Biochemist: The target is a Lambda NinG family protein from a marine sediment metagenome.

Target sequence: MTAKKEVWKWCSLYIRLRDSIDYCREAGIALDSGVVRCCSCGEIKQWRRGDAGHYIPRGSRGASGVYFDERNIHFQCSDCNAFRQGNAENYRDFMLHKYGQDVIDKLRWLDSNQSYKYKLTGLELYYKQAYEELVELAKKGDIE

Starting minibinder: MKKTFRLSEEERAKLKKAKKTGTGRVEADGVVIFYDNGSLYVLADGKVSKVDGDKLASFLVRNYKISGEIVLFLLSLDDDN

Modelled complex:
Amino acid sequence: MTAKKEVWKWCSLYIRLRDSIDYCREAGIALDSGVVRCCSCGEIKQWRRGDAGHYIPRGSRGASGVYFDERNIHFQCSDCNAFRQGNAENYRDFMLHKYGQDVIDKLRWLDSNQSYKYKLTGLELYYKQAYEELVELAKKGDIE
Amino acid sequence: MKKTFRLSEEERAKLKKAKKTGTGRVEADGVVIFYDNGSLYVLADGKVSKVDGDKLASFLVRNYKISGEIVLFLLSLDDDN
Repeated sequence: MTAKKEVWKWCSLYIRLRDSIDYCREAGIALDSGVVRCCSCGEIKQWRRGDAGHYIPRGSRGASGVYFDERNIHFQCSDCNAFRQGNAENYRDFMLHKYGQDVIDKLRWLDSNQSYKYKLTGLELYYKQAYEELVELAKKGDIE
Repeated sequence: MKKTFRLSEEERAKLKKAKKTGTGRVEADGVVIFYDNGSLYVLADGKVSKVDGDKLASFLVRNYKISGEIVLFLLSLDDDN
């Protein structure tokens, strides 16, 4: 398994669980319920049964500076990700609402101006650790 | 138990400049990150180590609470642009 694929494994787990926890907090639902809203179509799914979808898609070169940026990746149901080419119009509206134009402009700049090579050990560790922390958070439930 | 490690946009810019010139330092949250003669080093807890961006990111992820944005920035130091 390549380093990029290994980082993506942990990143995808982290993103989907992150968005589930964020949704459950907003909705007043138990954090371990695992429910999440698709960012682009709004349908409620179980977090393990969907994808981590990119807002700024990967280019032909692969490893742009935003490919693993957690602001650029959110839960999407399989229909939006696979059949609607990421549902770009609705994803854009979601991004504007959640982050505002300034963050979108920063991601665009990073996409064009930052890249990383094939040594991704720190990033893999980051996402693995971040995911494990979210697993513990969901188990504990409503920690004030 | 982990302390938080932060790196402001100004500190990130200073470190990018140090990469280009081969010399310069940033100190944040008790960690000194510096270039000397084109090589990157980290000084923490009295210990200095020669690193690259990935090794620095790994060290900080293991020892501090750190944001993903900063991890990606540190990895970008290995870019040859």

Structural biologist: Every structure and outcome here is a computed prediction, with no experiment to confirm it.

Biochemist: Would you expect mutating binder glutamate 69 to aspartate and leucine 75 to glutamine to loosen its hold?

Structural biologist: Yes, the predicted hold loosens. Binder Glu69 forms salt bridges with target Arg71 and Lys106, and the shorter aspartate loses both. Binder Leu75 rests against target Tyr116 and Leu123, while polar glutamine keeps only Leu123. Either mutation could be responsible. The starting design remains the incumbent, our best so far.

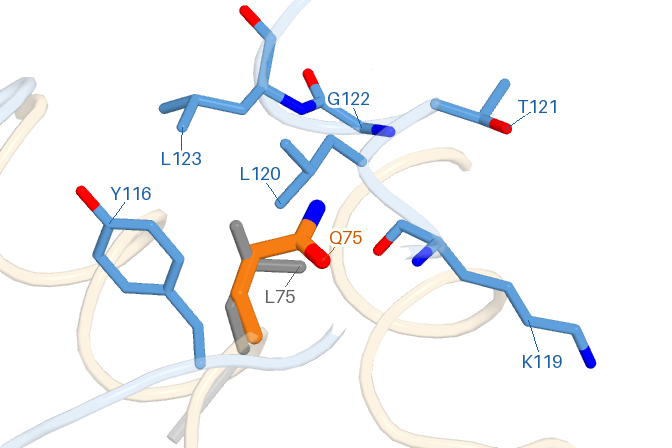
Binder leucine 75 to glutamine near target Tyr116 and Leu123, with the old side chain gray, the new one orange and target residues blue. Each close-up shows one of several predicted models, with close polar atoms joined by dashes; some don't hold up in repeat predictions, and the text doesn't count them.

Biochemist: Is serine 58 to aspartate bad news for binding?

Structural biologist: Yes, the prediction is bad news. Binder Ser58 hydrogen-bonds to the backbone of target Gly122, whereas aspartate only grazes that area. The salt bridge from binder Asp52 to target Lys119 also disappears. A charge without a partner probably suits this spot poorly.

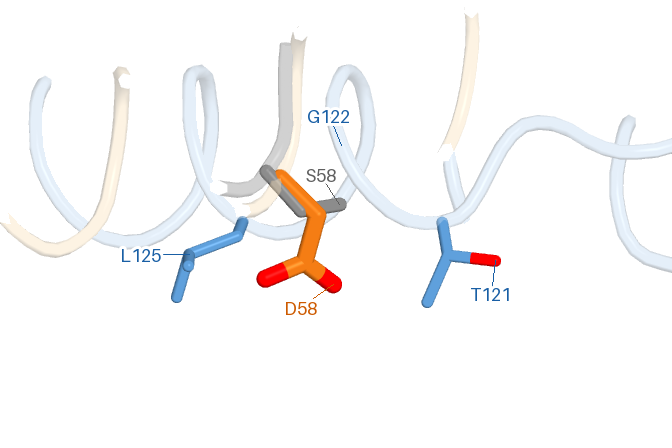
Binder serine 58 to aspartate, beside target Thr121, Gly122 and Leu125.

Biochemist: Do serine 58 to valine and aspartate 79 to asparagine make the binder less effective?

Structural biologist: No, it is predicted to bind more effectively, and both mutations enter the incumbent. Binder Val58 trades serine's hydrogen bond for packing against target Thr121, whose methyl group may suit a small nonpolar neighbour. Binder Asn79 still hydrogen-bonds to target Ser115, now to its backbone, while binder Ser76 stops packing against target Gln114. Neither mutation can take the credit alone.

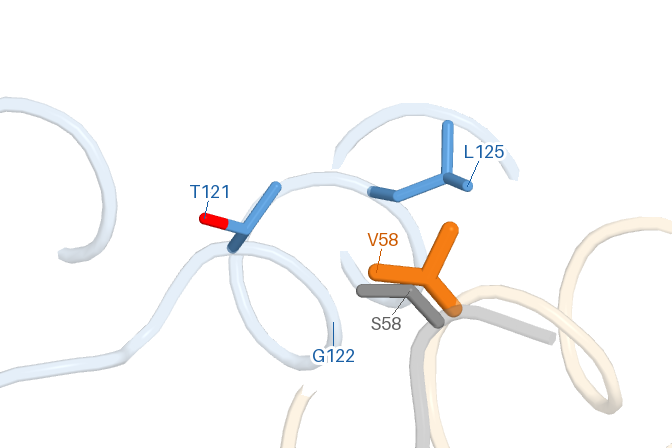
Binder serine 58 to valine, beside target Thr121, Gly122 and Leu125.

Biochemist: Tell me whether the variant with aspartate 54 to proline and leucine 75 to valine gains or loses affinity.

Structural biologist: It loses a great deal of predicted affinity, and has no reliable placement on the target. Binder Asp54 nestles against target Lys119, Leu120 and Thr121, hydrogen-bonding to the Thr121 side chain and the backbone of Thr121 and Gly122. Proline cannot reproduce those bonds, and valine may fall short of target Tyr116 and Leu123.

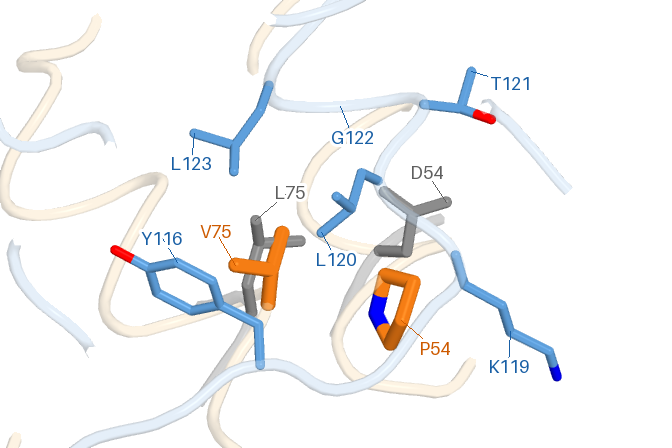
Binder aspartate 54 to proline and leucine 75 to valine, with target Tyr116 and Lys119 through Leu123.

Biochemist: What is your verdict on aspartate 54 to glutamine with aspartate 78 to tyrosine: help, hindrance or neither?

Structural biologist: A large predicted hindrance, again leaving the bound arrangement uncertain. Binder Asp78 only brushes target Lys117, so I suspect position 54, where the longer, neutral glutamine may misplace the hydrogen bonds. The bulky tyrosine could also contribute.

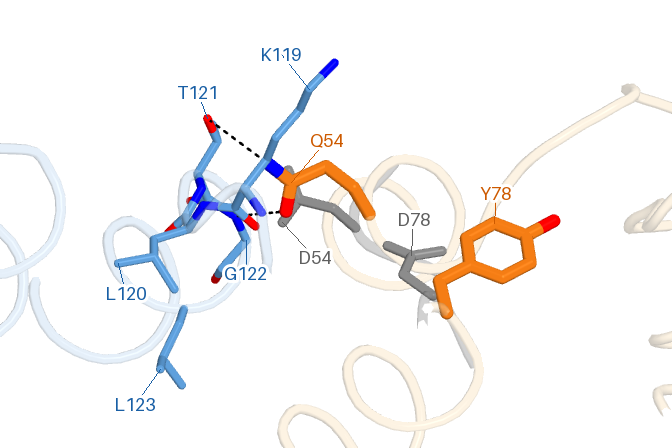
Binder aspartate 54 to glutamine and aspartate 78 to tyrosine, with target Lys119 through Leu123.

Biochemist: Does binding survive lysine 55 to glutamate and isoleucine 66 to proline intact?

Structural biologist: Yes, and predicted binding improves, so both are carried forward. Binder Lys55 has no lasting contact, while glutamate lightly touches target Lys119, perhaps adding charge attraction. Binder position 66 skims target Tyr126 before and after, though proline may stiffen its loop. Such faint contacts leave the cause unsettled.

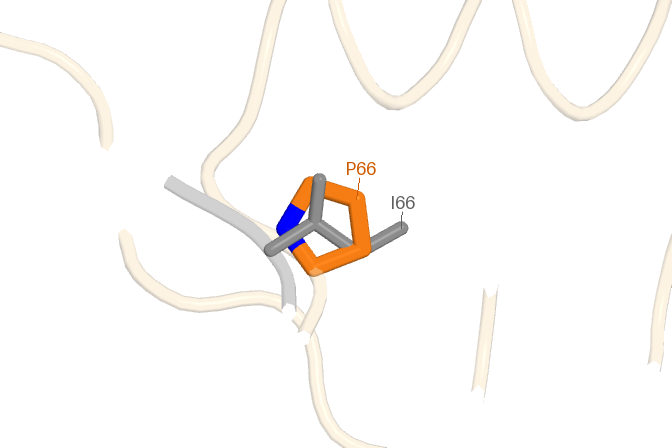
Binder isoleucine 66 to proline, with no target residue close enough to draw.

Biochemist: Would you expect tyrosine 41 to histidine to loosen the hold?

Structural biologist: No, it tightens the modelled hold and joins the incumbent. Neither residue at this binder strand position makes steady contact with the target. Elsewhere, binder Ser76 switches from hydrogen-bonding with target Gln114 to packing against it, which does not clearly explain the gain.

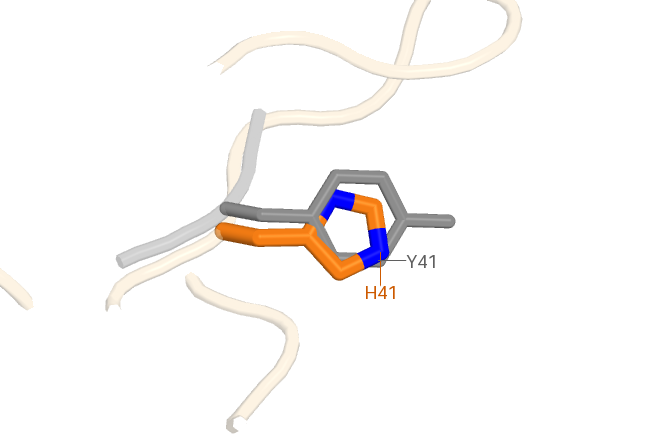
Binder tyrosine 41 to histidine, with no target residue close enough to draw.

Biochemist: Is glutamate 9 to aspartate with glycine 68 to glutamine bad news?

Structural biologist: Yes, bad news for predicted binding. Shortening Glu9, in the binder's first helix, removes its salt bridge with target Lys106. In its third helix, Gly68 makes a backbone hydrogen bond to target Tyr126. Glutamine instead packs against target Glu70 and Tyr126, and hydrogen-bonds to Tyr127 and the backbone of Phe68 and Glu70. However, binder Glu69 loses its bridge to target Arg71, and binder Leu72 loses target Phe68. New contacts can come with losses next door, though this trial cannot apportion blame.

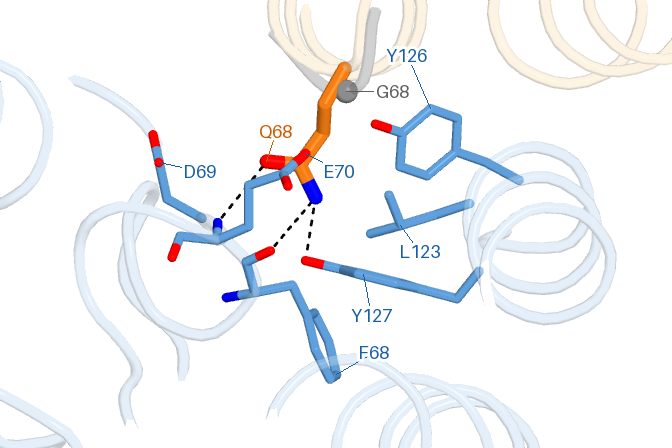
Binder glycine 68 to glutamine, among target Phe68, Glu70, Tyr126 and Tyr127.

Biochemist: Do threonine 21 to glutamate and valine 32 to isoleucine render the binder less effective?

Structural biologist: No, it is predicted to be about equally effective. These positions, in the binder's first helix and second strand, have no persistent target contact before or after. Neither mutation is kept.

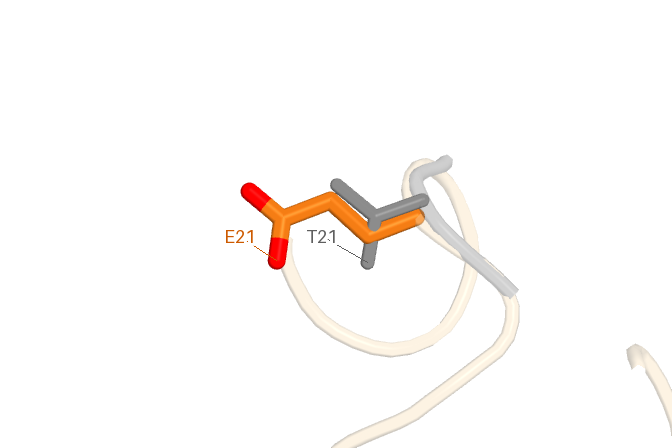
Binder threonine 21 to glutamate, with no target residue close enough to draw.

Biochemist: Tell me whether asparagine 37 to aspartate gains or loses affinity.

Structural biologist: Neither; computed affinity is essentially unchanged. This binder loop residue finds no steady target partner, neutral or charged, and the incumbent stands.

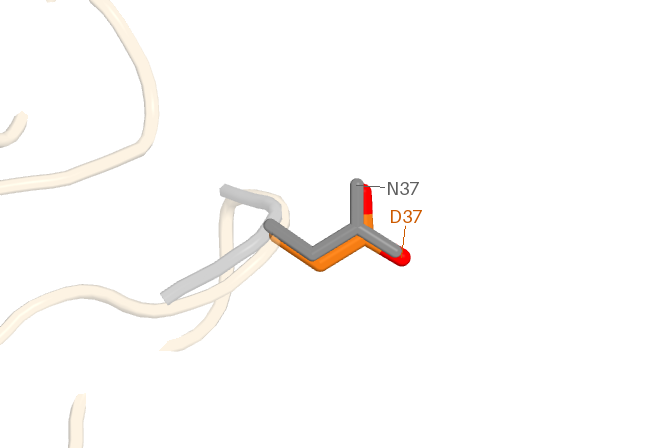
Binder asparagine 37 to aspartate, with no target residue close enough to draw.

Biochemist: Is arginine 12 to methionine with lysine 16 to arginine a help, a hindrance or neither?

Structural biologist: Neither, really, in the prediction. Replacing binder Arg12 removes a positive charge close to target Lys106. Binder Arg16 leans on target Trp109, where lysine has no stable contact, and binder Asn79 gains a hydrogen bond to target Ser115. It all looks favorable, so the contacts do not explain the flat result. The incumbent stays.

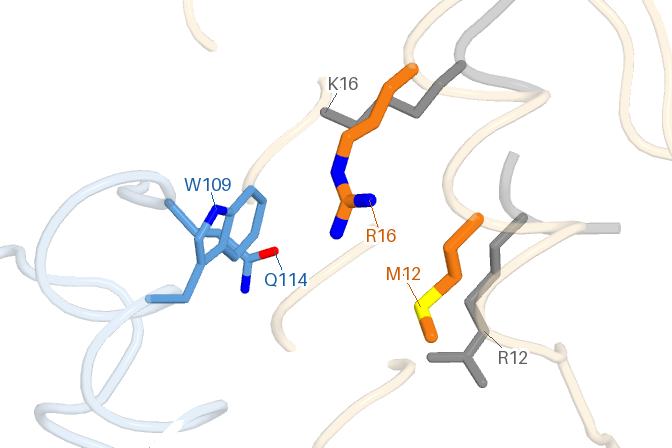
Binder arginine 12 to methionine and lysine 16 to arginine, with target Trp109 and Gln114.

Biochemist: Does binding survive valine 61 to tryptophan and leucine 72 to phenylalanine intact?

Structural biologist: No, predicted binding weakens sharply, and no dependable complex emerges. In the incumbent, binder Val61 lies against target Leu125 and Tyr126, while binder Leu72 fits among target Phe68, Asp69, Tyr116 and Leu123. Aromatic rings probably overcrowd one or both sites.

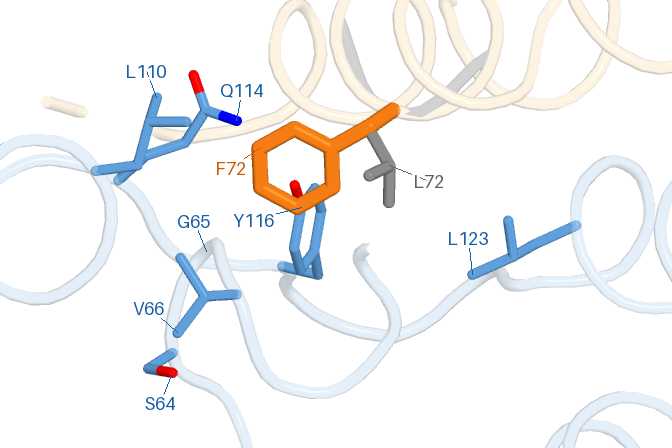
Binder leucine 72 to phenylalanine, laid onto the earlier design's pose near target Gly65, Tyr116 and Leu123.

Biochemist: Would you expect glycine 68 to leucine to loosen the hold?

Structural biologist: No, the predicted hold is about the same, and glycine stays. Leucine replaces the backbone hydrogen bond with packing against target Asp69, Glu70, Tyr126 and Tyr127. Meanwhile, binder Glu9 and Arg12 part from target Lys106, and binder Glu69 loses its bridge to target Arg71. A larger side chain evidently fits, but gains and losses may cancel.

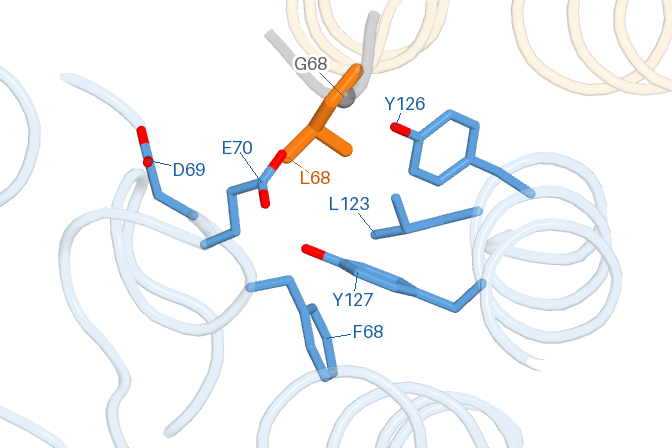
Binder glycine 68 to leucine, among target Asp69, Glu70, Tyr126 and Tyr127.

Biochemist: Is aspartate 52 to glutamine with leucine 72 to valine bad news?

Structural biologist: Yes, very bad news for expected affinity. Neutral Gln52, in a binder loop, loses the salt bridge to target Lys119. The shorter binder Val72 keeps target Tyr116 and Leu123 but loses Phe68 and Asp69, and binder Leu75 slips off target Tyr116. A backbone hydrogen bond from binder Val61 to target Gln129 appears, apparently too little to offset the lost charge pair and thinner packing.

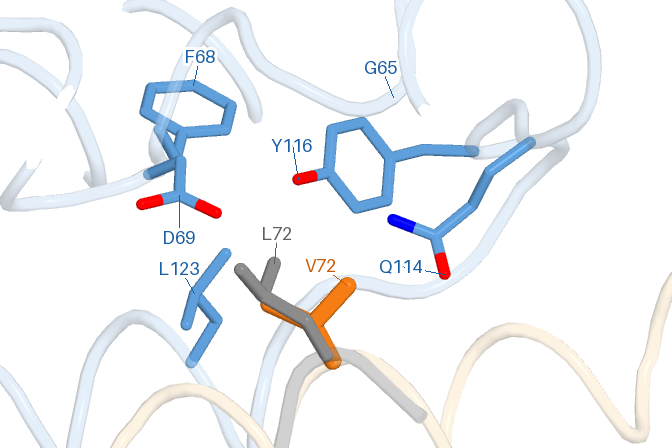
Binder leucine 72 to valine, among target Phe68, Asp69, Tyr116 and Leu123.

Biochemist: Does aspartate 54 to leucine make the binder less effective?

Structural biologist: Yes, far less effective in the prediction, with no trustworthy bound position. Leucine branches like aspartate, but its side chain cannot hydrogen-bond to target Thr121 or Gly122. This trial isolates binder Asp54 and suggests that its short, charged side chain matters, consistent with the proline and glutamine variants.

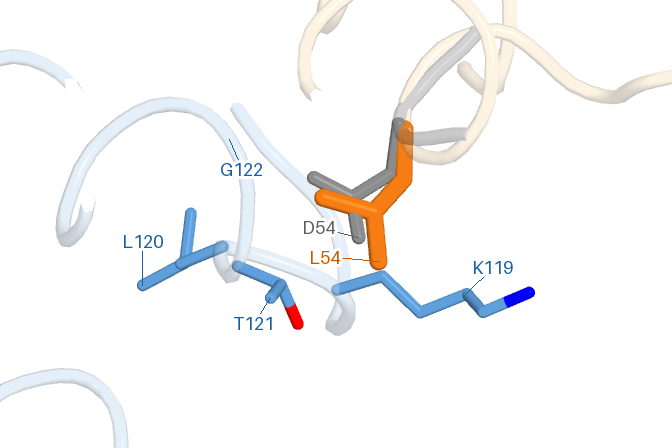
Binder aspartate 54 to leucine, laid onto the earlier design's pose beside target Lys119 through Gly122.

Biochemist: Tell me whether aspartate 80 to proline gains or loses affinity.

Structural biologist: Neither; predicted affinity hardly moves, so aspartate stays. Binder Asp80, in the tail, forms a salt bridge with target Lys117, whereas proline merely grazes target Tyr118. Binder Ser76 also stops packing against target Gln114. Both lost contacts appear dispensable here.

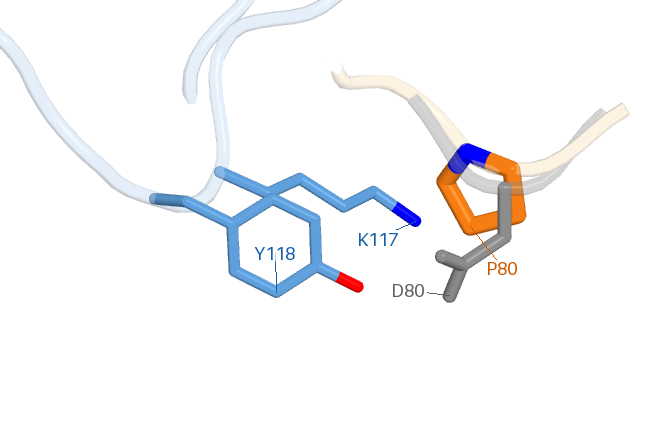
Binder aspartate 80 to proline, beside target Lys117 and Tyr118.

Biochemist: Which design is best overall?

Structural biologist: The one carrying tyrosine 41 to histidine, lysine 55 to glutamate, serine 58 to valine, isoleucine 66 to proline and aspartate 79 to asparagine. It is predicted to bind far better than the start, with a confidently modelled interface.

Its sequence: MKKTFRLSEEERAKLKKAKKTGTGRVEADGVVIFYDNGSLHVLADGKVSKVDGDELAVFLVRNYKPSGEIVLFLLSLDNDN

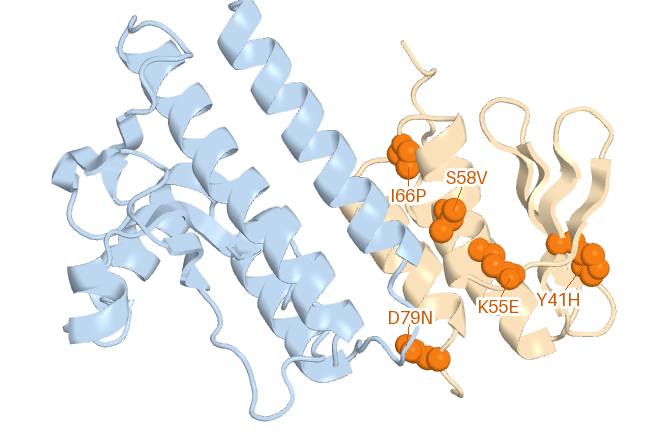
The whole final complex, target pale blue and binder pale orange, with side chains that differ from the start as orange spheres.

Biochemist: What does this target want from a binder?

Structural biologist: Most clearly, the predictions favor aspartate at binder position 54, hydrogen-bonding to target Thr121 and Gly122. They also favor moderately sized aliphatic side chains, binder Val61, Leu72 and Leu75, against the patch around target Phe68, Tyr116, Leu123, Leu125 and Tyr126. Around that patch they prefer acids that reach positive partners: binder Asp52 for target Lys119, and binder Glu9 and Glu69 for target Lys106. The aliphatic and salt-bridge preferences rest on paired mutations, as does the case for binder Glu55, Val58, Pro66 and Asn79. Binder His41 helps predicted binding for reasons the contacts leave open.

On the binder, the predictions argue against replacing Asp54 or putting aspartate at 58 and, more tentatively, against shortening those glutamates, neutralizing Asp52, crowding 61 and 72 with aromatic rings, or trading Leu72 and Leu75 for smaller or polar residues.